Side-chain replacements in a minibinder against a putative acetyltransferase

The target was a putative acetyltransferase from Actinomycetes.

Target sequence: MSLTVAWVDWLDPRAVEQRAAMDVETTAMYADRQAELSEEGRAAVSAALTIAPTDITHTALVLEGDVVIGHAALRPFGPSLEVKKVFVGYEHRGKGAARFLMNELEGVARAAKAHSLVLQTGHVQVPAMALYESLGYQRIDAFGYYAAIPFGVCYEKTL

Starting binder sequence: SKLKFSQDYSEIKLLFGVAGYNDIKKKNPGISDEELIKKLEKFAPKGAPKEEAREFAKQIVEALQ

In silico complex, binder last:
Amino acid sequence: MSLTVAWVDWLDPRAVEQRAAMDVETTAMYADRQAELSEEGRAAVSAALTIAPTDITHTALVLEGDVVIGHAALRPFGPSLEVKKVFVGYEHRGKGAARFLMNELEGVARAAKAHSLVLQTGHVQVPAMALYESLGYQRIDAFGYYAAIPFGVCYEKTL
Amino acid sequence: SKLKFSQDYSEIKLLFGVAGYNDIKKKNPGISDEELIKKLEKFAPKGAPKEEAREFAKQIVEALQ
Repeated sequence: MSLTVAWVDWLDPRAVEQRAAMDVETTAMYADRQAELSEEGRAAVSAALTIAPTDITHTALVLEGDVVIGHAALRPFGPSLEVKKVFVGYEHRGKGAARFLMNELEGVARAAKAHSLVLQTGHVQVPAMALYESLGYQRIDAFGYYAAIPFGVCYEKTL
Repeated sequence: SKLKFSQDYSEIKLLFGVAGYNDIKKKNPGISDEELIKKLEKFAPKGAPKEEAREFAKQIVEALQ
């Protein structure tokens, strides 16, 4: 096993490509809904989905050899860091890439003296929930922006 | 092919629900909750079973009222 991490800028072309791959299914699921929205509605969705590069403190790519196989990022949330855009390509599952990424993110978060790592995930994404719990994350009440979302679950790992 | 870690589903689901809610309310002042829920079902994720689409719509209406 030869997994390595590359810490890159949020706008690194490889990171952009990984996030685009992550979004393919969700984009297809909502394309016709977007067409039914008013111009104001479409603009509001677009603005809310945009993460400003200055909000991101770390962007990680996981590689197997020279092949990028996954992505994750961190942004500040008070004394903590929020994990965003965790993604492992379908063909690369079962190699421990998601666990490796989460461990690498934890390392930089501890070095930054963050109080905790926090994240939100979909409430029926059982493999993701099992992974976070195995890494010592605990279920918490929805935090910040997610407190207004009636879906999904939130996790925290105190560092 | 469907086993990706995508944290965005809940956020995108909310955003389209909220945008749809606002659009419907703007176009239909005084709409009943039942008709609002029916119109909002169309903003559930593509392929959602009817029961899940209705629950999605109810959750959006409850969260925004």

All structures and binding outcomes described here were computational predictions, and none was measured.

In the first round, A19Y in helix 2 of the binder was predicted to be harmless, ranking about level with the starting design. Ala19 had rested against the target's Leu37 and Gly41, whereas the larger tyrosine lay against Gly41 and Ala44. The ring apparently found room without adding anything useful, and the starting design remained the current lead.

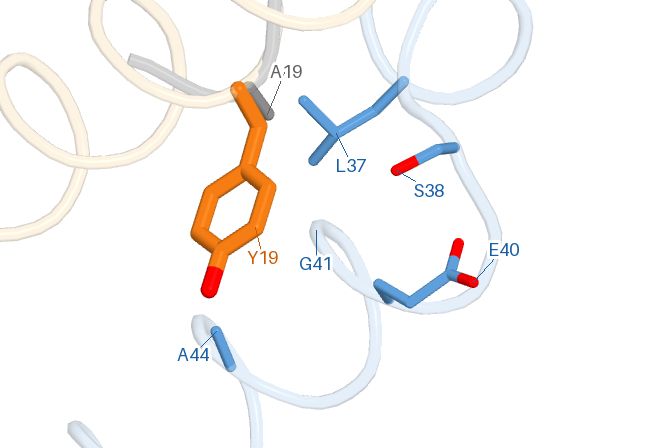
A19Y near target Leu37, Gly41 and Ala44, with the old binder overlaid on the new pose, the old side chain gray, the new one orange and target residues blue. In every panel, a dashed line is a polar contact in that particular model; the text goes by what most predictions agree on, which may be fewer bonds.

The second round, Q7V+D23I, ranked far worse. In helix 1, Gln7 had hydrogen-bonded to the target backbone at Val83, Lys85, Val86 and Gln120, while Asp23 in helix 2 had bonded to the backbone and side chain of target Ser38. The variant could not be placed reliably on the target. Neither new side chain can form hydrogen bonds, so either replacement could have caused the loss.

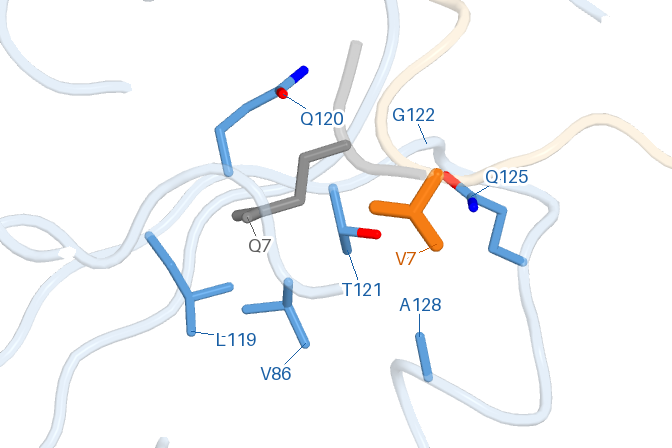
Q7V overlaid on the earlier pose, with target Val86, Gln120 and Gln125.

L3E+D23L was predicted to impair binding severely, and no dependable model of the complex emerged. Leu3 in helix 1 had only grazed target Arg93. Removal of the bonds between Asp23 and target Ser38, shared with the preceding round, was therefore the likelier cause, although the new charge at position 3 may have contributed.

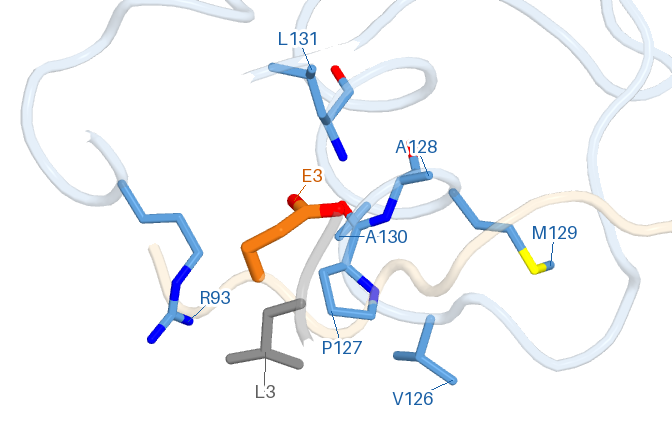
L3E overlaid on the earlier pose, with target Arg93, Ala128 and Leu131.

L3F on its own left the ranking essentially unchanged. The phenylalanine brushed the target's Glu25, Val88 and Tyr90 instead of Arg93, so the larger hydrophobic group still made only marginal contact. It was not retained.

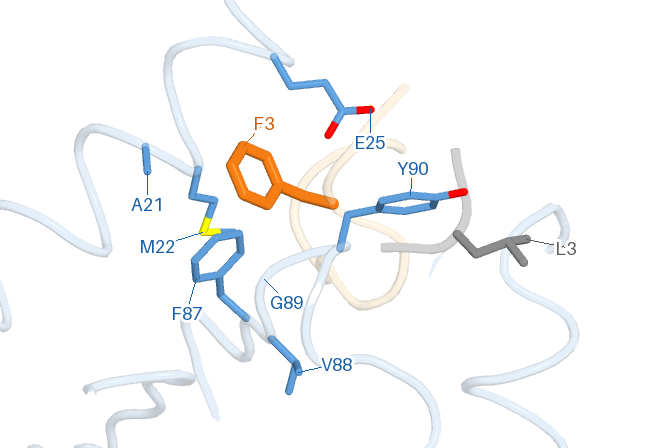
L3F near target Glu25, Val88 and Tyr90, with the old binder overlaid on the new pose.

The fifth round, D8K+K13D, was predicted to improve binding. Asp8 in helix 1 had formed a salt bridge with target Lys85 but also lay near the target's own Asp23, a like charge; Lys8 merely skimmed target His123. In helix 2, Lys13 had leaned on target Phe151, whereas Asp13 formed a salt bridge with target Arg33. The binder shifted, its Phe5 leaving target Val86, Ala98 and Ala128, while its Glu11 reached target Tyr146. The new charge pair may have favored this placement, but the two charge reversals were not tested separately. The variant became the current lead.

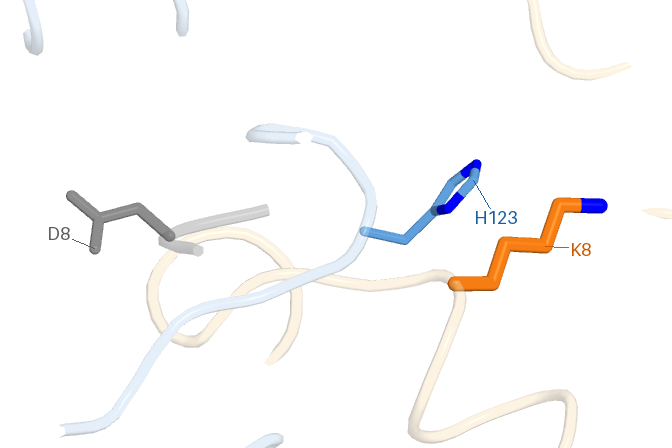
D8K near target His123, with the old binder overlaid on the new pose.

F16Q+F43Y ranked worse than this lead. Phe16 in helix 2 had nestled among the target's Tyr30, Arg33, Gln34, Leu37 and Val45. Glutamine kept part of that packing and hydrogen-bonded to Arg33, Gln34 and the Tyr30 backbone. In helix 3, Tyr43 preserved the contacts of Phe43 with target Glu36 and Leu37 and added a bond to the Glu36 backbone. Polar groups must shed water to enter an interface, and the new bonds perhaps failed to repay that cost and the loss of the ring at position 16.

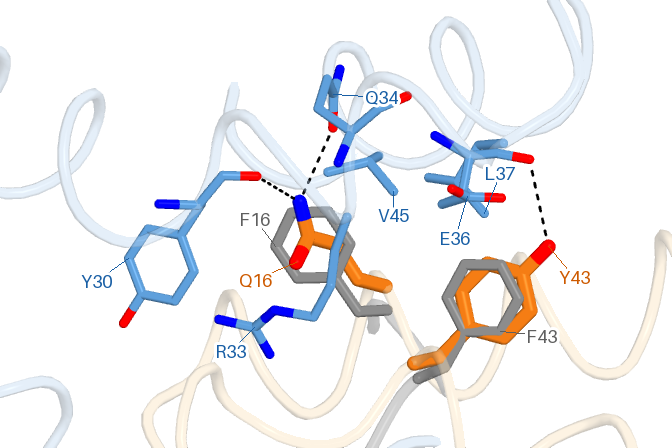
F16Q+F43Y with target Tyr30, Arg33, Gln34, Glu36 and Leu37.

In the seventh round, F16E+A44I was predicted to be harmful. Glu16 retained much of the phenylalanine's packing, formed a salt bridge with target Arg33 and hydrogen-bonded to target Gln34. In a binder loop, Ile44 made a backbone hydrogen bond to Arg33, which Ala44 had scarcely reached, and the pose shifted. The result again suggested that an aromatic ring suited position 16 better than a flexible polar group, though a second replacement was present both times.

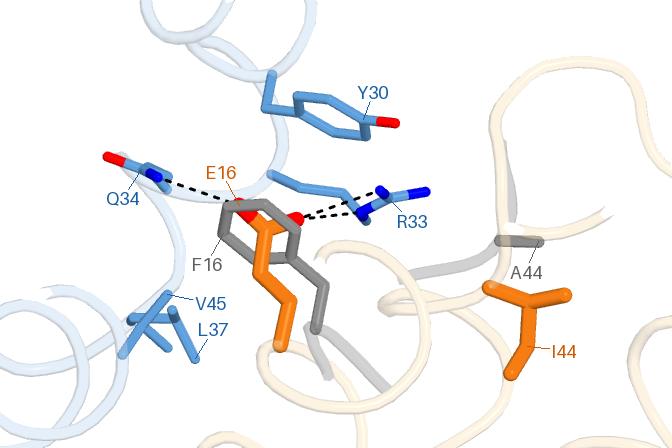
F16E+A44I with target Tyr30, Arg33, Gln34, Leu37 and Val45.

D13Y+D23R, both in helix 2, produced a large predicted loss. The pair removed the aspartates that had engaged target Arg33 and Ser38, and the variant had no well-defined placement from which to read new contacts. Arginine is polar, but it is long and donates hydrogen bonds, so it probably could not stand in for a short acceptor beside Ser38. The share due to Tyr13 remained unknown.

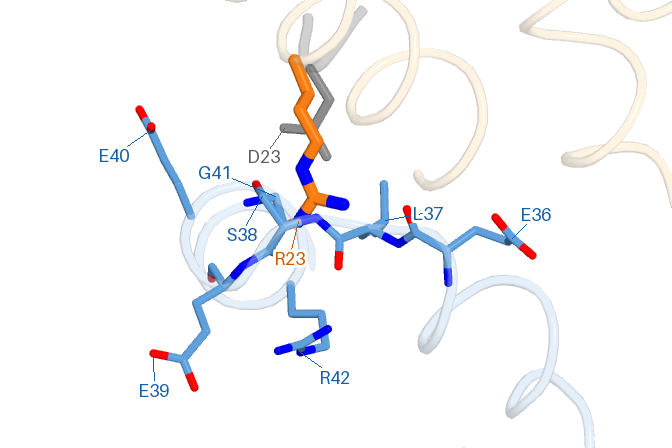
D23R overlaid on the earlier pose, with target Leu37, Ser38 and Glu40.

K42Q in helix 3 was predicted to be harmless. Lys42 had both packed against target Glu36 and formed a salt bridge with it, and glutamine kept only the packing. This charge pair thus seemed dispensable, as salt bridges open to water often are. The current lead was unchanged.

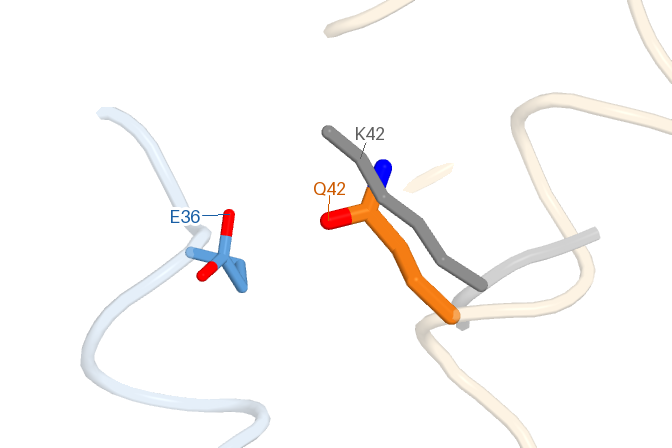
K42Q beside target Glu36.

The tenth round, F5Y+S10Q, ranked about the same as the current lead. Phe5 in helix 1 had touched target Phe151, but Tyr5 found no consistent partner. In the following loop, Gln10 settled against target Gly122 and Val124, which serine had only grazed. The two effects may have been small or may have cancelled, and neither replacement was carried forward.

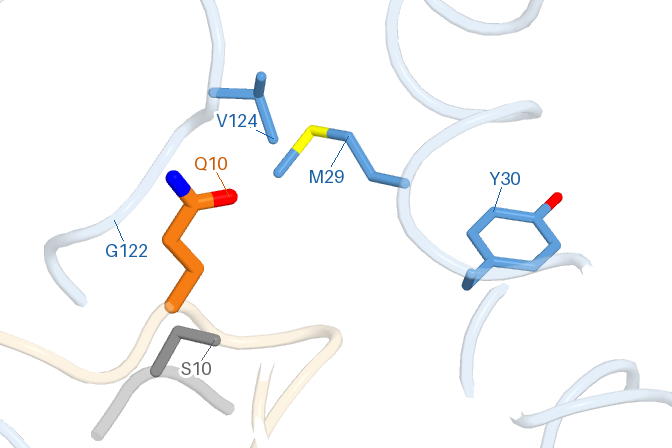
S10Q with target Tyr30, Gly122 and Val124.

The D13H+K46Y variant was predicted to bind worse. His13 exchanged the salt bridge to target Arg33 for packing and a hydrogen bond with target Tyr30. The loop residue Lys46 had lightly touched target Asp32 and Arg33, while Tyr46 lay against Met29. Binder residues 43 to 45 gained contacts with Arg33, but these may have been a poor substitute for a negative charge beside the arginine. Tyr46 could also have been responsible.

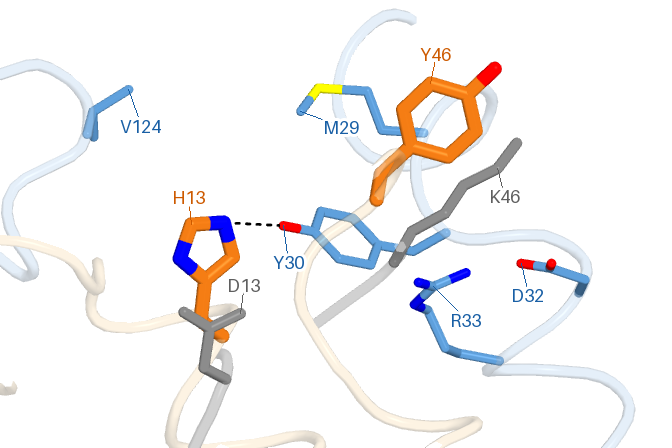
D13H+K46Y with target Met29, Tyr30, Asp32 and Arg33.

S6W+F43K ranked far worse, and its position on the target could not be modelled with confidence. Ser6 in helix 1 had sat against target Phe151, and Phe43 in helix 3 against target Glu36 and Leu37. Tryptophan may have been too bulky for the first site, or lysine may have disrupted the second by bringing a charge to a hydrophobic contact.

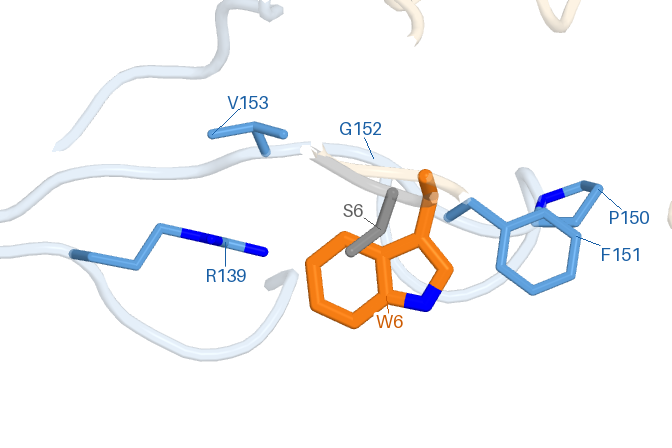
S6W overlaid on the earlier pose, with target Arg139, Pro150 and Phe151.

In the thirteenth round, L3V+F16Y brought a predicted gain. Val3 packed against target Arg139, which leucine had hardly reached. Tyr16 kept the phenylalanine's contacts with target Tyr30, Arg33, Gln34, Leu37 and Val45, and nearby the binder's Asp13 gained packing and a hydrogen bond with Tyr30. Unlike glutamine or glutamate, tyrosine offered a polar group while preserving the ring, which plausibly suited this partly polar surface. The credit could not be divided, and both replacements entered the current lead.

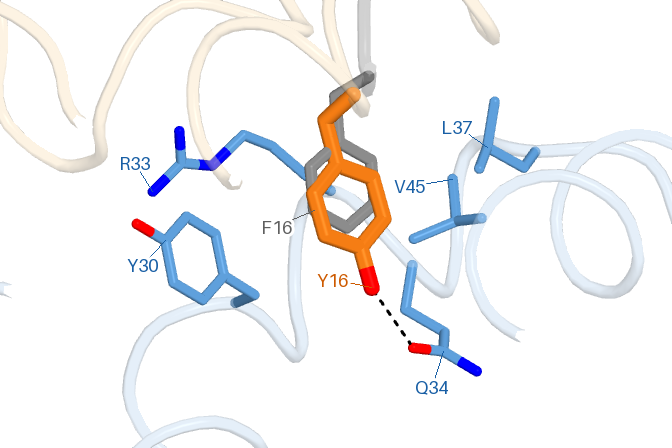
F16Y among target Tyr30, Arg33, Gln34, Leu37 and Val45.

L15I in helix 2 was predicted to be helpful. Leucine had contacted the target's Ala48, Leu49, Tyr145 and Ile149; isoleucine kept Ala48 and Leu49 and traded the others for Val45 and Tyr146. The binder's Leu14 also reached Tyr146, and its Ala63 moved from target Pro150 to Ile149. Because these isomers have the same size and similar hydrophobicity, the gain probably came from shape, with branching nearer the backbone fitting this surface better. The replacement was carried forward.

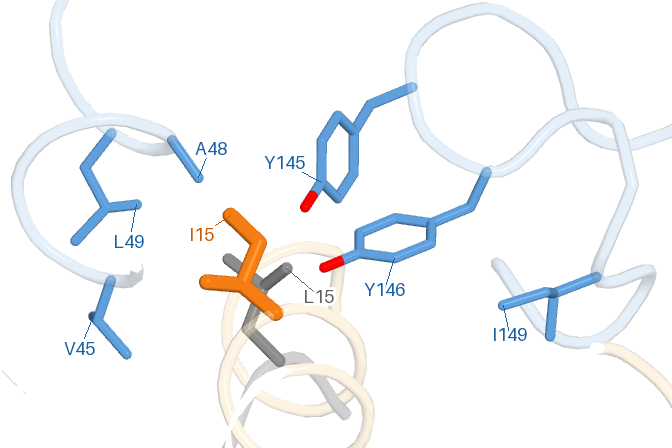
L15I with target Val45, Ala48, Leu49 and Tyr146.

E11P, at the start of helix 2, was predicted to impair binding. Glu11 had formed a salt bridge with target Lys84 while lying against Gln120 and Tyr146. Proline kept that packing and added target Thr121 and Gly122, but the salt bridge disappeared and the binder's Ile12 lost touch with target Thr26. The charge pair appeared to be worth more than the added packing, although proline's constraint on the backbone may also have mattered.

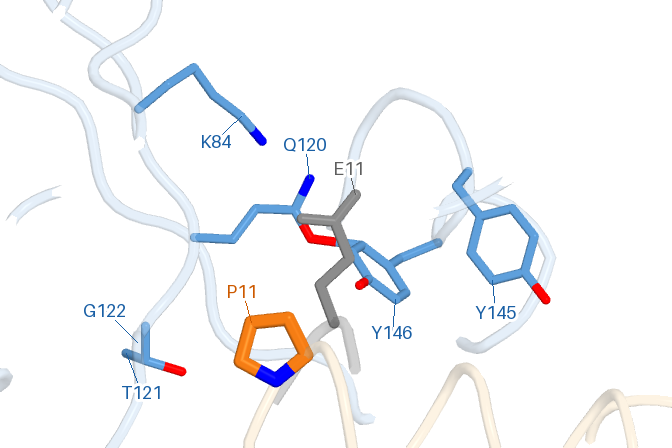
E11P with target Lys84, Gln120, Thr121 and Tyr146.

S6Y in helix 1 ranked worse. Ser6 had no persistent target contact in the current lead, whereas tyrosine reached target Pro150. Meanwhile the binder's Leu14 and Ile15 lost target Tyr146, and its Ala63 lost Ile149, all contacts that had arrived with L15I. A large ring here seemed to disturb packing elsewhere, a reading consistent with the earlier variant containing Trp6.

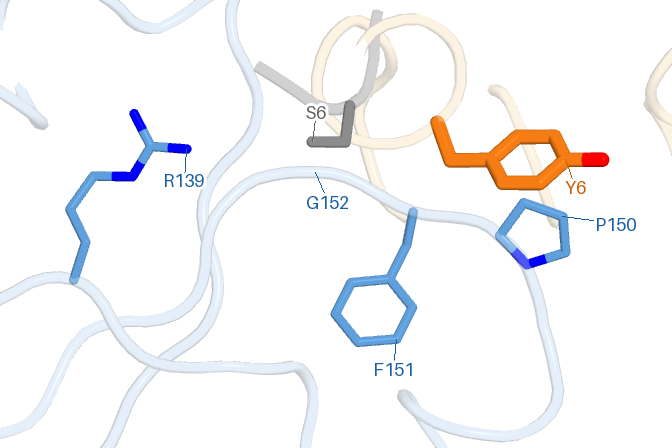
S6Y with target Arg139, Pro150 and Phe151.

K42Y+K46Y gave a predicted loss. Tyr42 lay against target Asp32 and Glu36 without the lysine's salt bridge, and Tyr46, like the lysine before it, made only glancing contact. Since K42Q had given up the same bridge harmlessly in an earlier lead, a likelier cause lay elsewhere: the binder's Asp13 lost its salt bridge to target Arg33 and its packing against Tyr30, and the binder's Ser10 lost a hydrogen bond to that tyrosine.

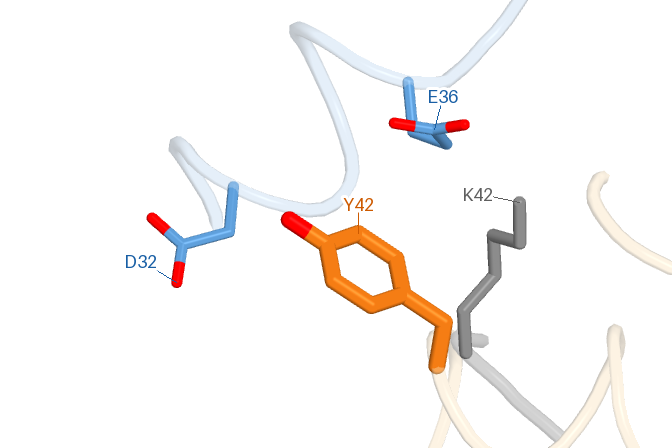
K42Y beside target Asp32 and Glu36.

A19K in helix 2 was predicted to be harmful. Ala19 had touched target Leu37, while lysine extended over target Ala44 and Val45 and hydrogen-bonded to Tyr145. The bridge from binder Lys42 to target Glu36 was also lost. Tyrosine had been tolerated here, albeit before the pose shifted, so a charge against nonpolar residues was a more plausible explanation than size alone.

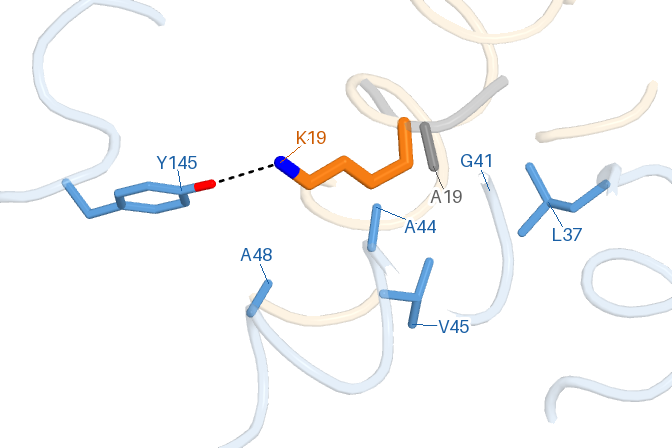
A19K with target Leu37, Ala44, Val45 and Tyr145.

The best design overall was the lead from the fourteenth round, which carried L3V+D8K+K13D+L15I+F16Y. It ranked far better than the start, and its interface was predicted with confidence.

Final binder sequence: SKVKFSQKYSEIDLIYGVAGYNDIKKKNPGISDEELIKKLEKFAPKGAPKEEAREFAKQIVEALQ

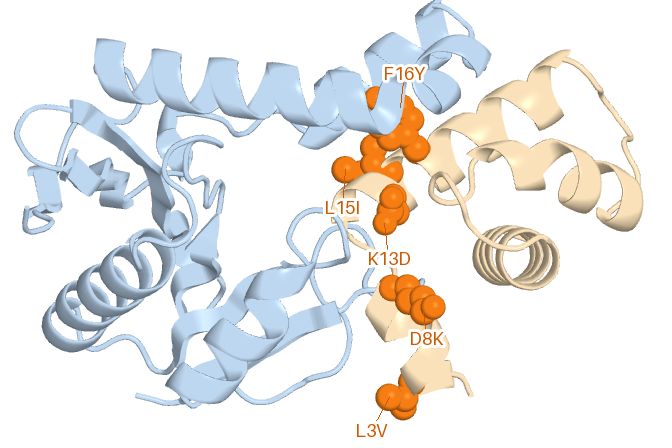
The whole final complex, with the target pale blue, the binder pale orange and the side chains that differ from the start as orange spheres.

Taken together, the predictions favored an interface carried by helix 2 of the binder, with a hydrophobic center. Ile12 lay against target Thr26, Tyr30 and Leu49, and Leu14 against target Tyr146, Ile149 and Phe151, although neither was varied. Isoleucine was preferred to leucine at position 15, facing target Val45, Ala48, Leu49 and Tyr146. The better designs kept an aromatic ring at position 16, where the final tyrosine also hydrogen-bonded to target Gln34. Ala19 sufficed beside target Leu37, which Phe43 also covered from helix 3.

Around this center, the predictions favored acidic binder side chains: Glu11 for target Lys84, Asp13 for target Arg33 and Tyr30, and Asp23 for target Ser38. Every variant lacking Asp23 ranked far worse, although the evidence at positions 13, 16, 23 and 43 came entirely from paired replacements. The changes to avoid were removing these acids, exchanging the ring at 16 or 43 for a flexible polar or charged group, and introducing a bulky ring at 6 or lysine at 19. Added contacts often accompanied a worse ranking when the central packing or the bridges to Lys84 and Arg33 were lost.